A phenylalanine stood among lysines and an arginine on one helix of the target, a greasy ring in a positively charged neighbourhood. That target was prefoldin subunit 5 from Chelicerata, and the binder was a 91-residue miniprotein. All structures and effects described here came from computer prediction, and real binding may differ.

Target sequence: MAGENVTTVDLSELPLPRLTQIKQELDTQVEIFGSSLQQLKIAQKKYGDSKECVERMQNMKEGNSLLVPLTDSMYVPGELDETKKVLIDIGTGYYVEKEIPDAIDYFKRKVKFVTTQIEKVQQIMKDKLIAREVVIETMESKIQATLAAQQASVAAAKS

Starting binder: SIIPLTKEEFNELASEAEDIIKKYSTKDDFEELAERLGELFGIDPGSESFPSLLKFFPNFLAFLLGDKDEDEDEDDILLIFAQALISFFFS

Structure prediction before any mutation:
């Protein structure tokens, strides 16, 4: 199976040391993508919680309790009222002031962006795990062939 | 290590790693990138797995950043990847 930008290698033709190296490389890559996925999911929850918090602020009525929890990414300047603005930490130590509806749109966009990255990483990990399984199966086949040849050789020597 | 980093130590390392990645990964200077990250993490940058890990890095970043809408999205991805590297090496 040949691709335009991919060299197709018949794994069955590779020696066990080479297959072991390929498996180790795939294992390391899967671990890093797994760590990346974990961090992306943390960010997704952070932005989603911030979005829900701003949505609750949008629905607040005058005279309601002001004991609304703040998230790590969002702070409310001054007193809460019907036309509040929020300060959003956009990273690098900068804060941006936004009207409540604009803040909701900001966090919605950030959730969508991070969700897209999660899906991309999941697809990469799926492809790497499939490749790893094929490598493992090839290694097992070669090990069985080697053992069979050794047993045949020993049996021949005894006869 | 079995002793986890404090929240403050983790954030400081993540920020330093992000700066290093920004500086060296767009310049095709992967040996210098490996040396700088190795020094930061206290890891031998000459180990066989560490340089190999970093060689796929530009393609990975390009794939993730293909959908960015704002410059801040690049910073998010770089920081997330820096955090992932720290979690990988210090877990």
């Amino acid at each position: 199976m040949a691709g335009e930008n991919v060299t197709t290698v018949d794994l069955s033709e590779l020696p066990l040391p080479r297959l072991t190296q390929i498996k180790q490389e795939l294992d390391t890559q899967v671990e890093i993508f797994g760590s990346s996925l974990q961090q992306l999911k943390i960010a997704q929850k952070k932005y989603g919680d911030s979005k829900e918090c701003v949505e609750r602020m949008q629905n607040m009525k005058e005279g309601n309790s002001l004991l609304v929890p703040l998230t790590d990414s969002m702070y409310v300047p001054g007193e809460l009222d019907e036309t509040k603005k929020v300060l959003i930490d956009i990273g690098t130590g900068y804060y941006v002031e936004k009207e409540i509806p604009d803040a909701i749109d900001y966090f919605k966009r950030k959730v969508k962006f991070v969700t897209t990255q999660i899906e991309k990483v999941q697809q990469i990990m799926k492809d790497k795990l499939i490749a790893r399984e094929v490598v493992i199966e090839t290694m097992e086949s070669k090990i069985q062939a080697t053992l069979a040849a050794q047993q045949a050789s020993v049996a021949a020597a005894k006869s | 290590s079995i002793i986890p980093l404090t929240k403050e130590e983790f954030n400081e390392l993540a920020s330093e790693a992000e700066d290093i990645i920004k500086k060296y990964s767009t310049k095709d200077d992967f040996e210098e990138l490996a040396e700088r990250l190795g020094e930061l993490f206290g890891i031998d940058p000459g180990s066989e797995s560490f340089p190999s890990l970093l060689k796929f890095f530009p393609n990975f970043l390009a794939f993730l950043l293909g959908d960015k809408d704002e410059d801040e999205d690049e910073d998010d991805i770089l920081l997330i990847f820096a955090q992932a590297l720290i979690s990988f090496f210090f877990s």

The ring was the target's Phe113, and its charged neighbours were Arg109, Lys110 and Lys120. The binder met them with acidic residues from a loop and the start of its fourth helix. The rest of that helix ran along the target from Leu40 to Thr28, while the binder's third helix laid hydrophobic side chains on the target's Ile32, Phe33 and Ile124. Each mutant carried three substitutions in the binder, so explanations involving any single one were inferences.

The first mutant combined F63S, L64F and D73Y, and predicted binding was much weaker. The model could no longer place the binder reliably, leaving only the old contacts to reason from. The binder's Phe63 had rested on the target's Lys120 and Ile124, a surface that serine was probably too small to cover. Its Asp73 had formed salt bridges with the target's Arg109 and Lys110, which neutral tyrosine could not replace. Position 64, barely in contact, gained bulk.

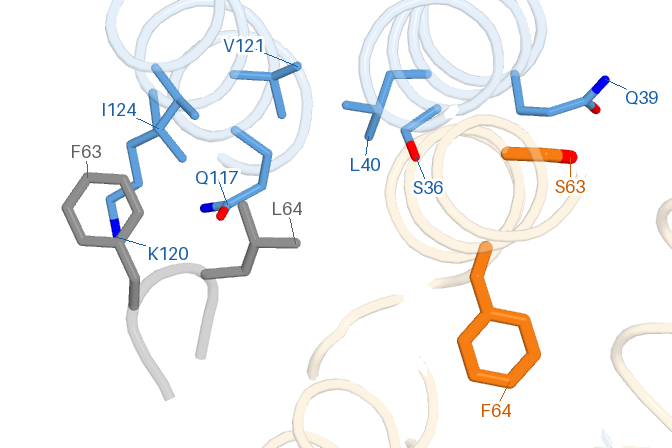
F63S and L64F overlaid on the earlier pose near the target's Lys120, Val121 and Ile124, with old side chains in gray, new ones in orange and target residues in blue. Here and below, any dashes link polar atoms that lie close in one sampled model; the text goes by what most predictions agree on, which may be fewer bonds.

With D73E, D75P and Q83I, predicted affinity fell sharply, and no dependable binding mode emerged. Glutamate kept the charge at binder position 73 but lengthened its reach. Asp75 had only grazed the target's Thr92, though a proline there could have disturbed the binder's fourth helix. Isoleucine also put a branched, nonpolar side chain where Gln83 had met the target's polar Gln39.

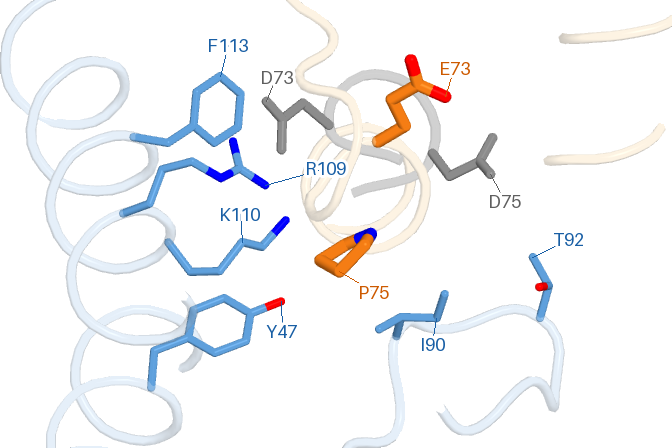
D73E and D75P overlaid on the earlier pose, with the target's Thr92, Arg109, Lys110 and Phe113.

G66S, E70A and D75A together were expected to reduce affinity greatly. The binder's position became uncertain, which the old contacts did little to explain: its Gly66 had no lasting partner, Asp75 hardly touched the target, and Glu70 simply lay against the target's Arg109. Removing acids near a basic patch may have mattered, as may losing glycine's flexibility at the end of a helix.

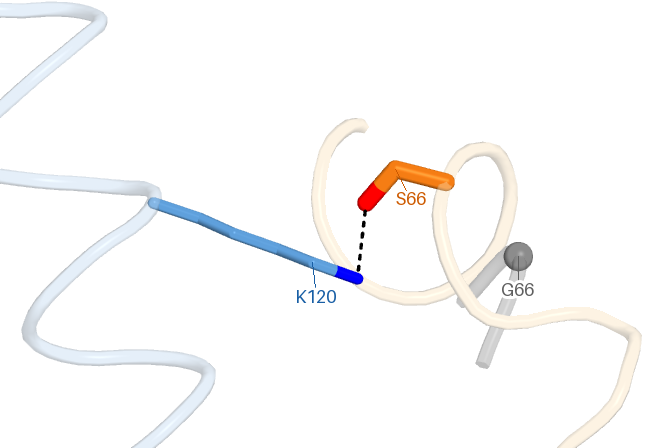
G66S shown with the target's Lys120.

The next mutant carried L53E, E70P and D73S, and its predicted binding was far weaker, with no trustworthy placement. The binder's Leu53 had leaned on the target's Ile32, an unwelcoming neighbour for a charged glutamate. Proline and serine meanwhile removed the acids at positions 70 and 73, presumably weakening the attraction to the target's Arg109 and Lys110.

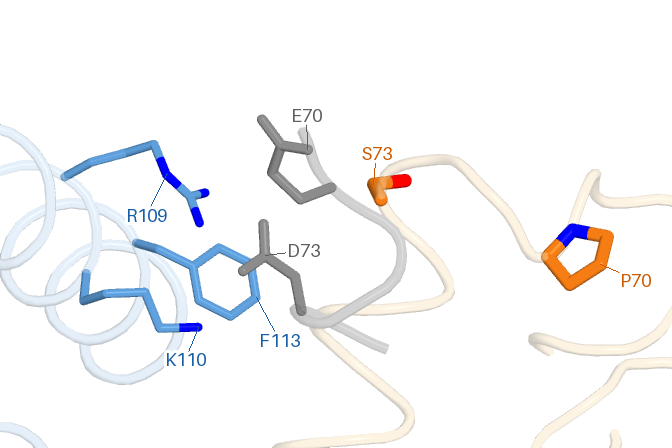
D73S and E70P overlaid on the earlier pose beside the target's Arg109, Lys110 and Phe113.

For S52Y, F60I and F88I, predicted affinity dropped steeply and the complex was left unresolved. The binder's Phe60 had touched the target's Phe33, while its Phe88 had spread across the target's Thr28, Glu31 and Ile32. Isoleucine kept both positions hydrophobic, but may have lacked the reach and flat face of a ring. Ser52 had been peripheral, just brushing the target's Glu25.

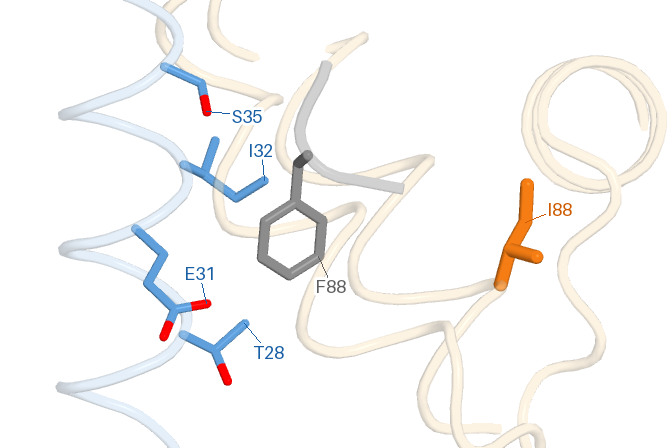
F88I overlaid on the earlier pose, with the target's Thr28, Glu31, Ile32 and Ser35.

E48R, I80S and L85M came next, and predicted binding was again much weaker, without a settled arrangement. The likeliest cause was the binder's Ile80, which had nestled against the target's Gln39 and Leu40; a small, polar serine would leave that surface uncovered. The binder's Glu48 had no regular partner on the target, and its Leu85 only skimmed the target's Ile32.

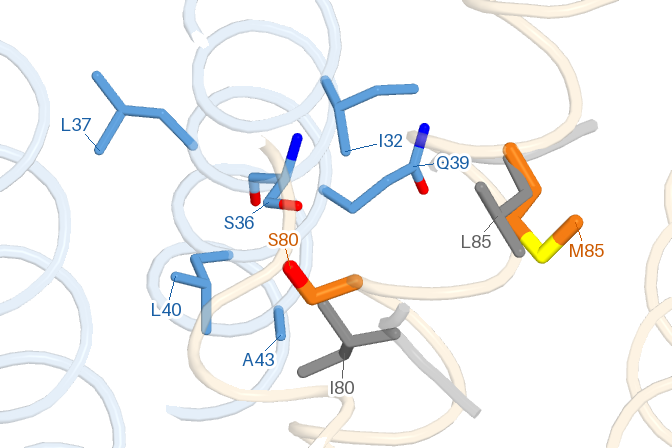
I80S and L85M overlaid on the earlier pose near the target's Ile32, Gln39 and Leu40.

Combining F63Y, E72L and D73K was expected to lower affinity substantially. No reliable complex was produced, and electrostatics offered a plausible reason. The binder's Glu72 and Asp73 had both paired with the target's Arg109; now one was neutral and the other positive, facing a patch of like charge. Tyrosine also added a polar hydroxyl to the ring that had lain on the target's Ile124.

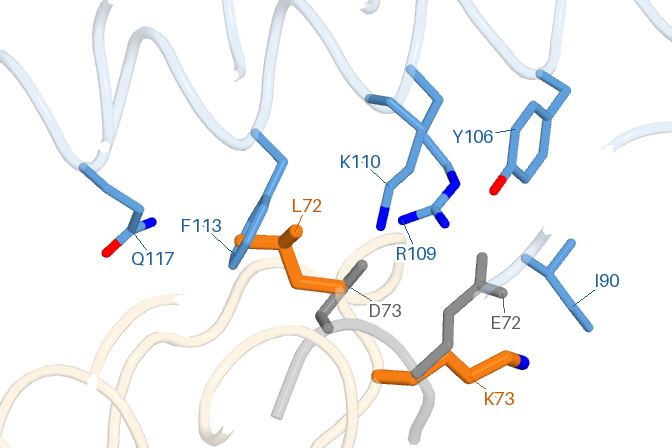
E72L and D73K overlaid on the earlier pose, with the target's Tyr106, Arg109, Lys110 and Phe113.

A mutant with F60Y, F63R and F81M had far lower predicted affinity, and the model could not decide where it sat. Arginine brought positive charge to a position that had contacted the target's Lys120, and tyrosine added polarity where the binder had met the target's Phe33. The binder's Phe81 had scarcely reached the target, so methionine may instead have altered the binder's own packing.

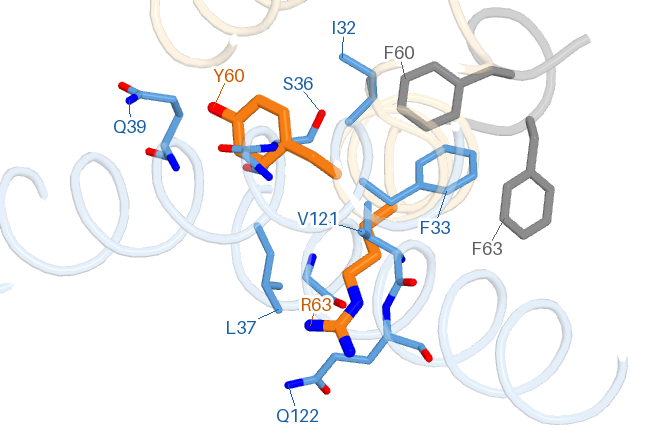
F60Y and F63R overlaid on the earlier pose, with target residues including Phe33, Leu37 and Val121.

L53R, F56Y and F63L made predicted binding much weaker, with the docking left in doubt. All three lay on the contact face of the binder's third helix. Arginine placed a charge by the target's Ile32, tyrosine added a hydroxyl near its Gln29 and Phe33, and leucine offered less surface to its Lys120 and Ile124. Together they probably spoiled a largely hydrophobic fit.

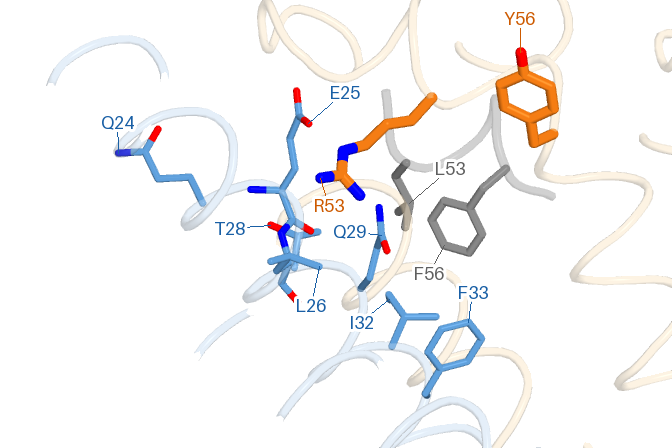
F56Y and L53R overlaid on the earlier pose beside the target's Gln29, Ile32 and Phe33.

Under E72Q, Q83F and F88Q, predicted affinity fell a long way, and no clear pose remained. Glutamine at binder position 72 could not keep the salt bridge to the target's Arg109. The other substitutions effectively moved a ring from position 88, by the target's hydrophobic Ile32, to position 83, by its polar Gln39, which was likely a poor exchange.

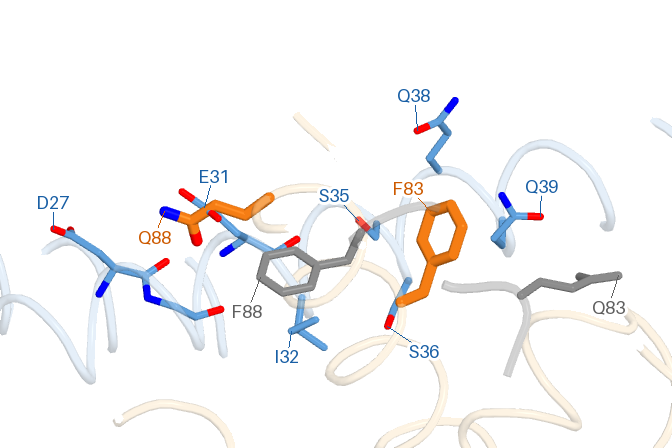
F88Q and Q83F overlaid on the earlier pose, with the target's Thr28, Glu31, Ile32 and Gln39.

L53P, L64P and F81Y were expected to reduce affinity markedly, and the binder's placement was unreliable. Only its Leu53 had made a firm contact, with the target's Ile32. The trouble may have been structural: proline lacks the backbone hydrogen that helices use for bonding, and both prolines landed in the binder's third helix.

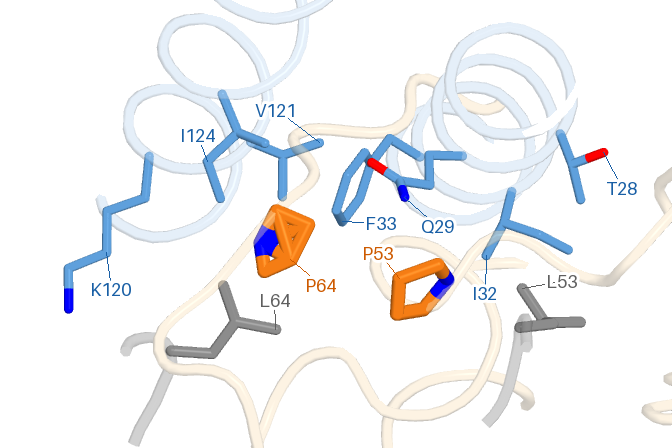
L64P and L53P overlaid on the earlier pose near the target's Ile32, Phe33, Lys120 and Val121.

Then came L64H, E72R and D73V, for which predicted binding was far weaker and the geometry uncertain. The binder's Arg72 would have faced the target's Arg109, while valine erased the charge pairing of position 73 with Arg109 and Lys110. Histidine also made position 64 more polar near the target's Val121.

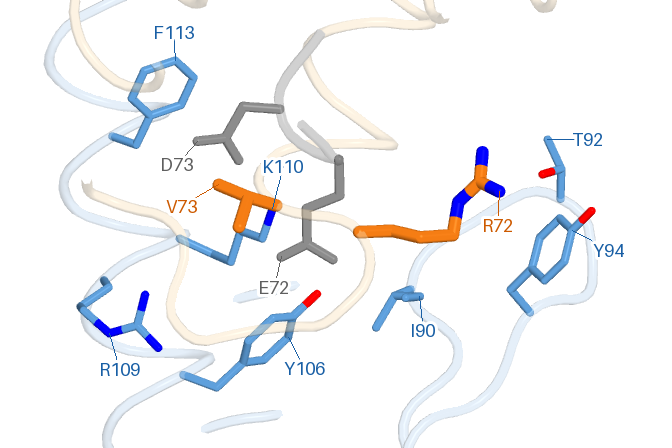
E72R and D73V shown with the target's Tyr106, Arg109, Lys110 and Phe113.

With L53T, E70Q and L85K, predicted affinity fell heavily, and the model offered no credible docking. Threonine shortened a binder side chain that had rested on the target's Ile32, and glutamine neutralised an acid beside the target's Arg109. Lysine put a charge at position 85, also close to Ile32, where it may have upset either the interface or the binder's fold. The starting binder was still the best design so far.

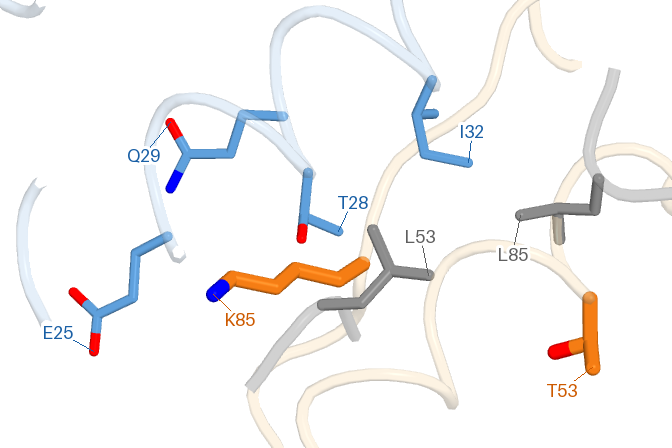
L85K and L53T overlaid on the earlier pose, with the target's Thr28, Gln29 and Ile32.

With S52K, L53T and Q83K, predicted affinity rose greatly. The binder's Thr53 now sat on the target's Thr28 instead of Ile32, while its Leu85 closed onto Ile32 and its Phe60 gained the target's Val121. Lys52 lightly touched the target's Gln21 and Glu25, possibly helped by opposite charge at the latter. Lys83 kept the contact with the target's Gln39, perhaps because lysine combines a flexible carbon chain with a polar tip.

The modest contact changes suggested a snugger seating but did not fully explain so large a gain. L53T had also been in the preceding mutant, so its effect could not be separated from its companions. All three substitutions were carried forward in the new best design so far.

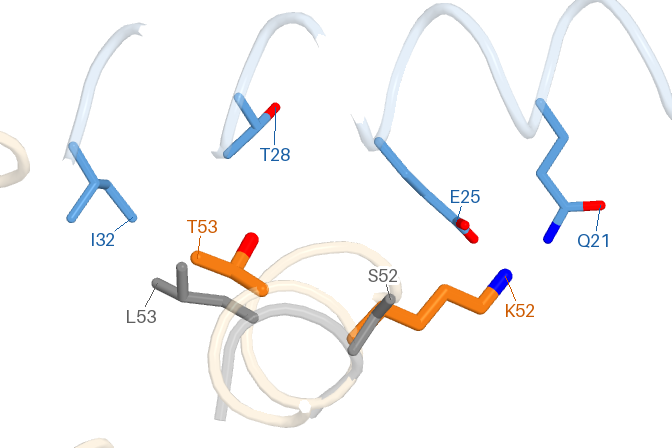
L53T and S52K shown with the target's Gln21, Glu25, Thr28 and Ile32.

Adding E18A, K68V and E70D to that design made predicted binding stronger. The binder's Lys68 had barely reached the target's Phe113, whereas Val68 settled against the ring and removed a positive charge from a basic neighbourhood. Glu70 had by then only grazed the target's Arg109, but the shorter Asp70 formed a salt bridge with it. Position 18 stayed clear of the interface.

There were trade-offs. The binder's Glu72 gave up its salt bridge to Arg109 and gained contact with the target's Ile90, and its Phe63 lost a backbone hydrogen bond to the target's Lys120. The mutant became the best design so far, with all three substitutions kept.

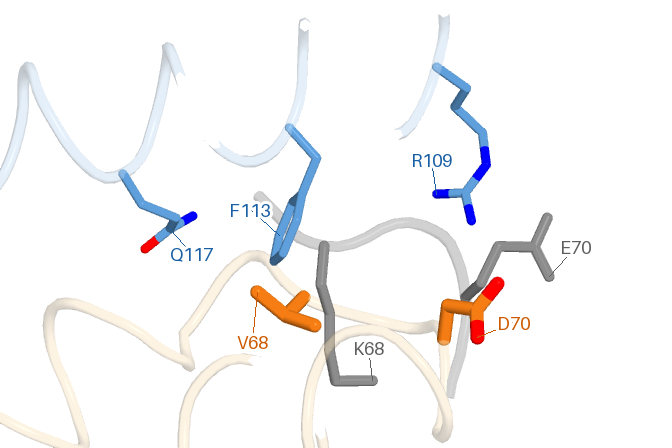
K68V and E70D shown with the target's Arg109, Phe113 and Gln117.

F63Y, I77L and S87K, made on that background, left predicted binding much weaker. The binder adopted a different pose, in which none of these positions stayed in touch with the target. Its Phe63 had covered the target's Lys120 and Ile124, its Ile77 had lain on Phe113 and Gln117, and its Ser87 had skirted Ser35 and Gln39. An added hydroxyl, a shifted branch point or a long charged side chain might each have disturbed a close fit. None was kept.

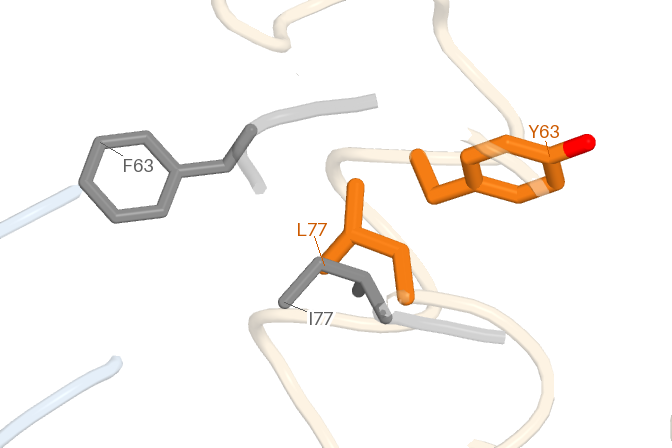
I77L and F63Y with the old binder overlaid on the new pose, where no target residue was near enough to draw.

The best design overall carried E18A, S52K, L53T, K68V, E70D and Q83K. Its predicted binding was far stronger than that of the starting binder, and its interface was modelled with confidence.

Final binder: SIIPLTKEEFNELASEAADIIKKYSTKDDFEELAERLGELFGIDPGSESFPKTLKFFPNFLAFLLGDVDDDEDEDDILLIFAKALISFFFS

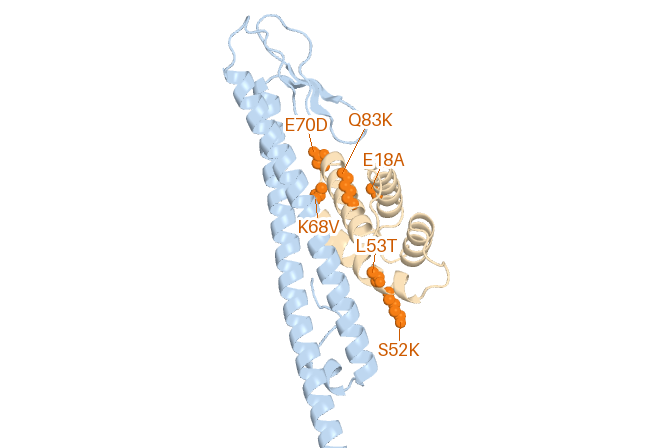
The final complex, with the target in pale blue, the binder in pale orange and side chains that differ from the start as orange spheres.

The predictions favoured a binder that answered the target's basic residues with acids. Asp70 paired with the target's Arg109, Asp73 with Arg109 and Lys110, Glu72 and Asp76 with Lys110, and Asp67 with Lys120. Glu72 and Asp76 also hydrogen-bonded to the target's Tyr106 and Tyr47, respectively. Beside these charges, the target's Phe113 suited compact, branched hydrophobic partners, the binder's Val68 and Ile77.

Elsewhere the predictions favoured nonpolar cover. The binder's Phe56, Phe60, Phe63 and Leu64 spanned the target's Ile32, Phe33, Val121, Ile124 and the stem of Lys120. Its Ile80 met the target's Leu40, small Ala84 fitted against Ser35 and Ser36, and Leu85 and Phe88 flanked Ile32. Polar residues were accommodated at binder positions 52, 53 and 83. Although no substitution was tested alone, the predictions argued against stripping or reversing the acidic charges, putting prolines in the contact helices, and replacing the interface phenylalanines, even with tyrosine.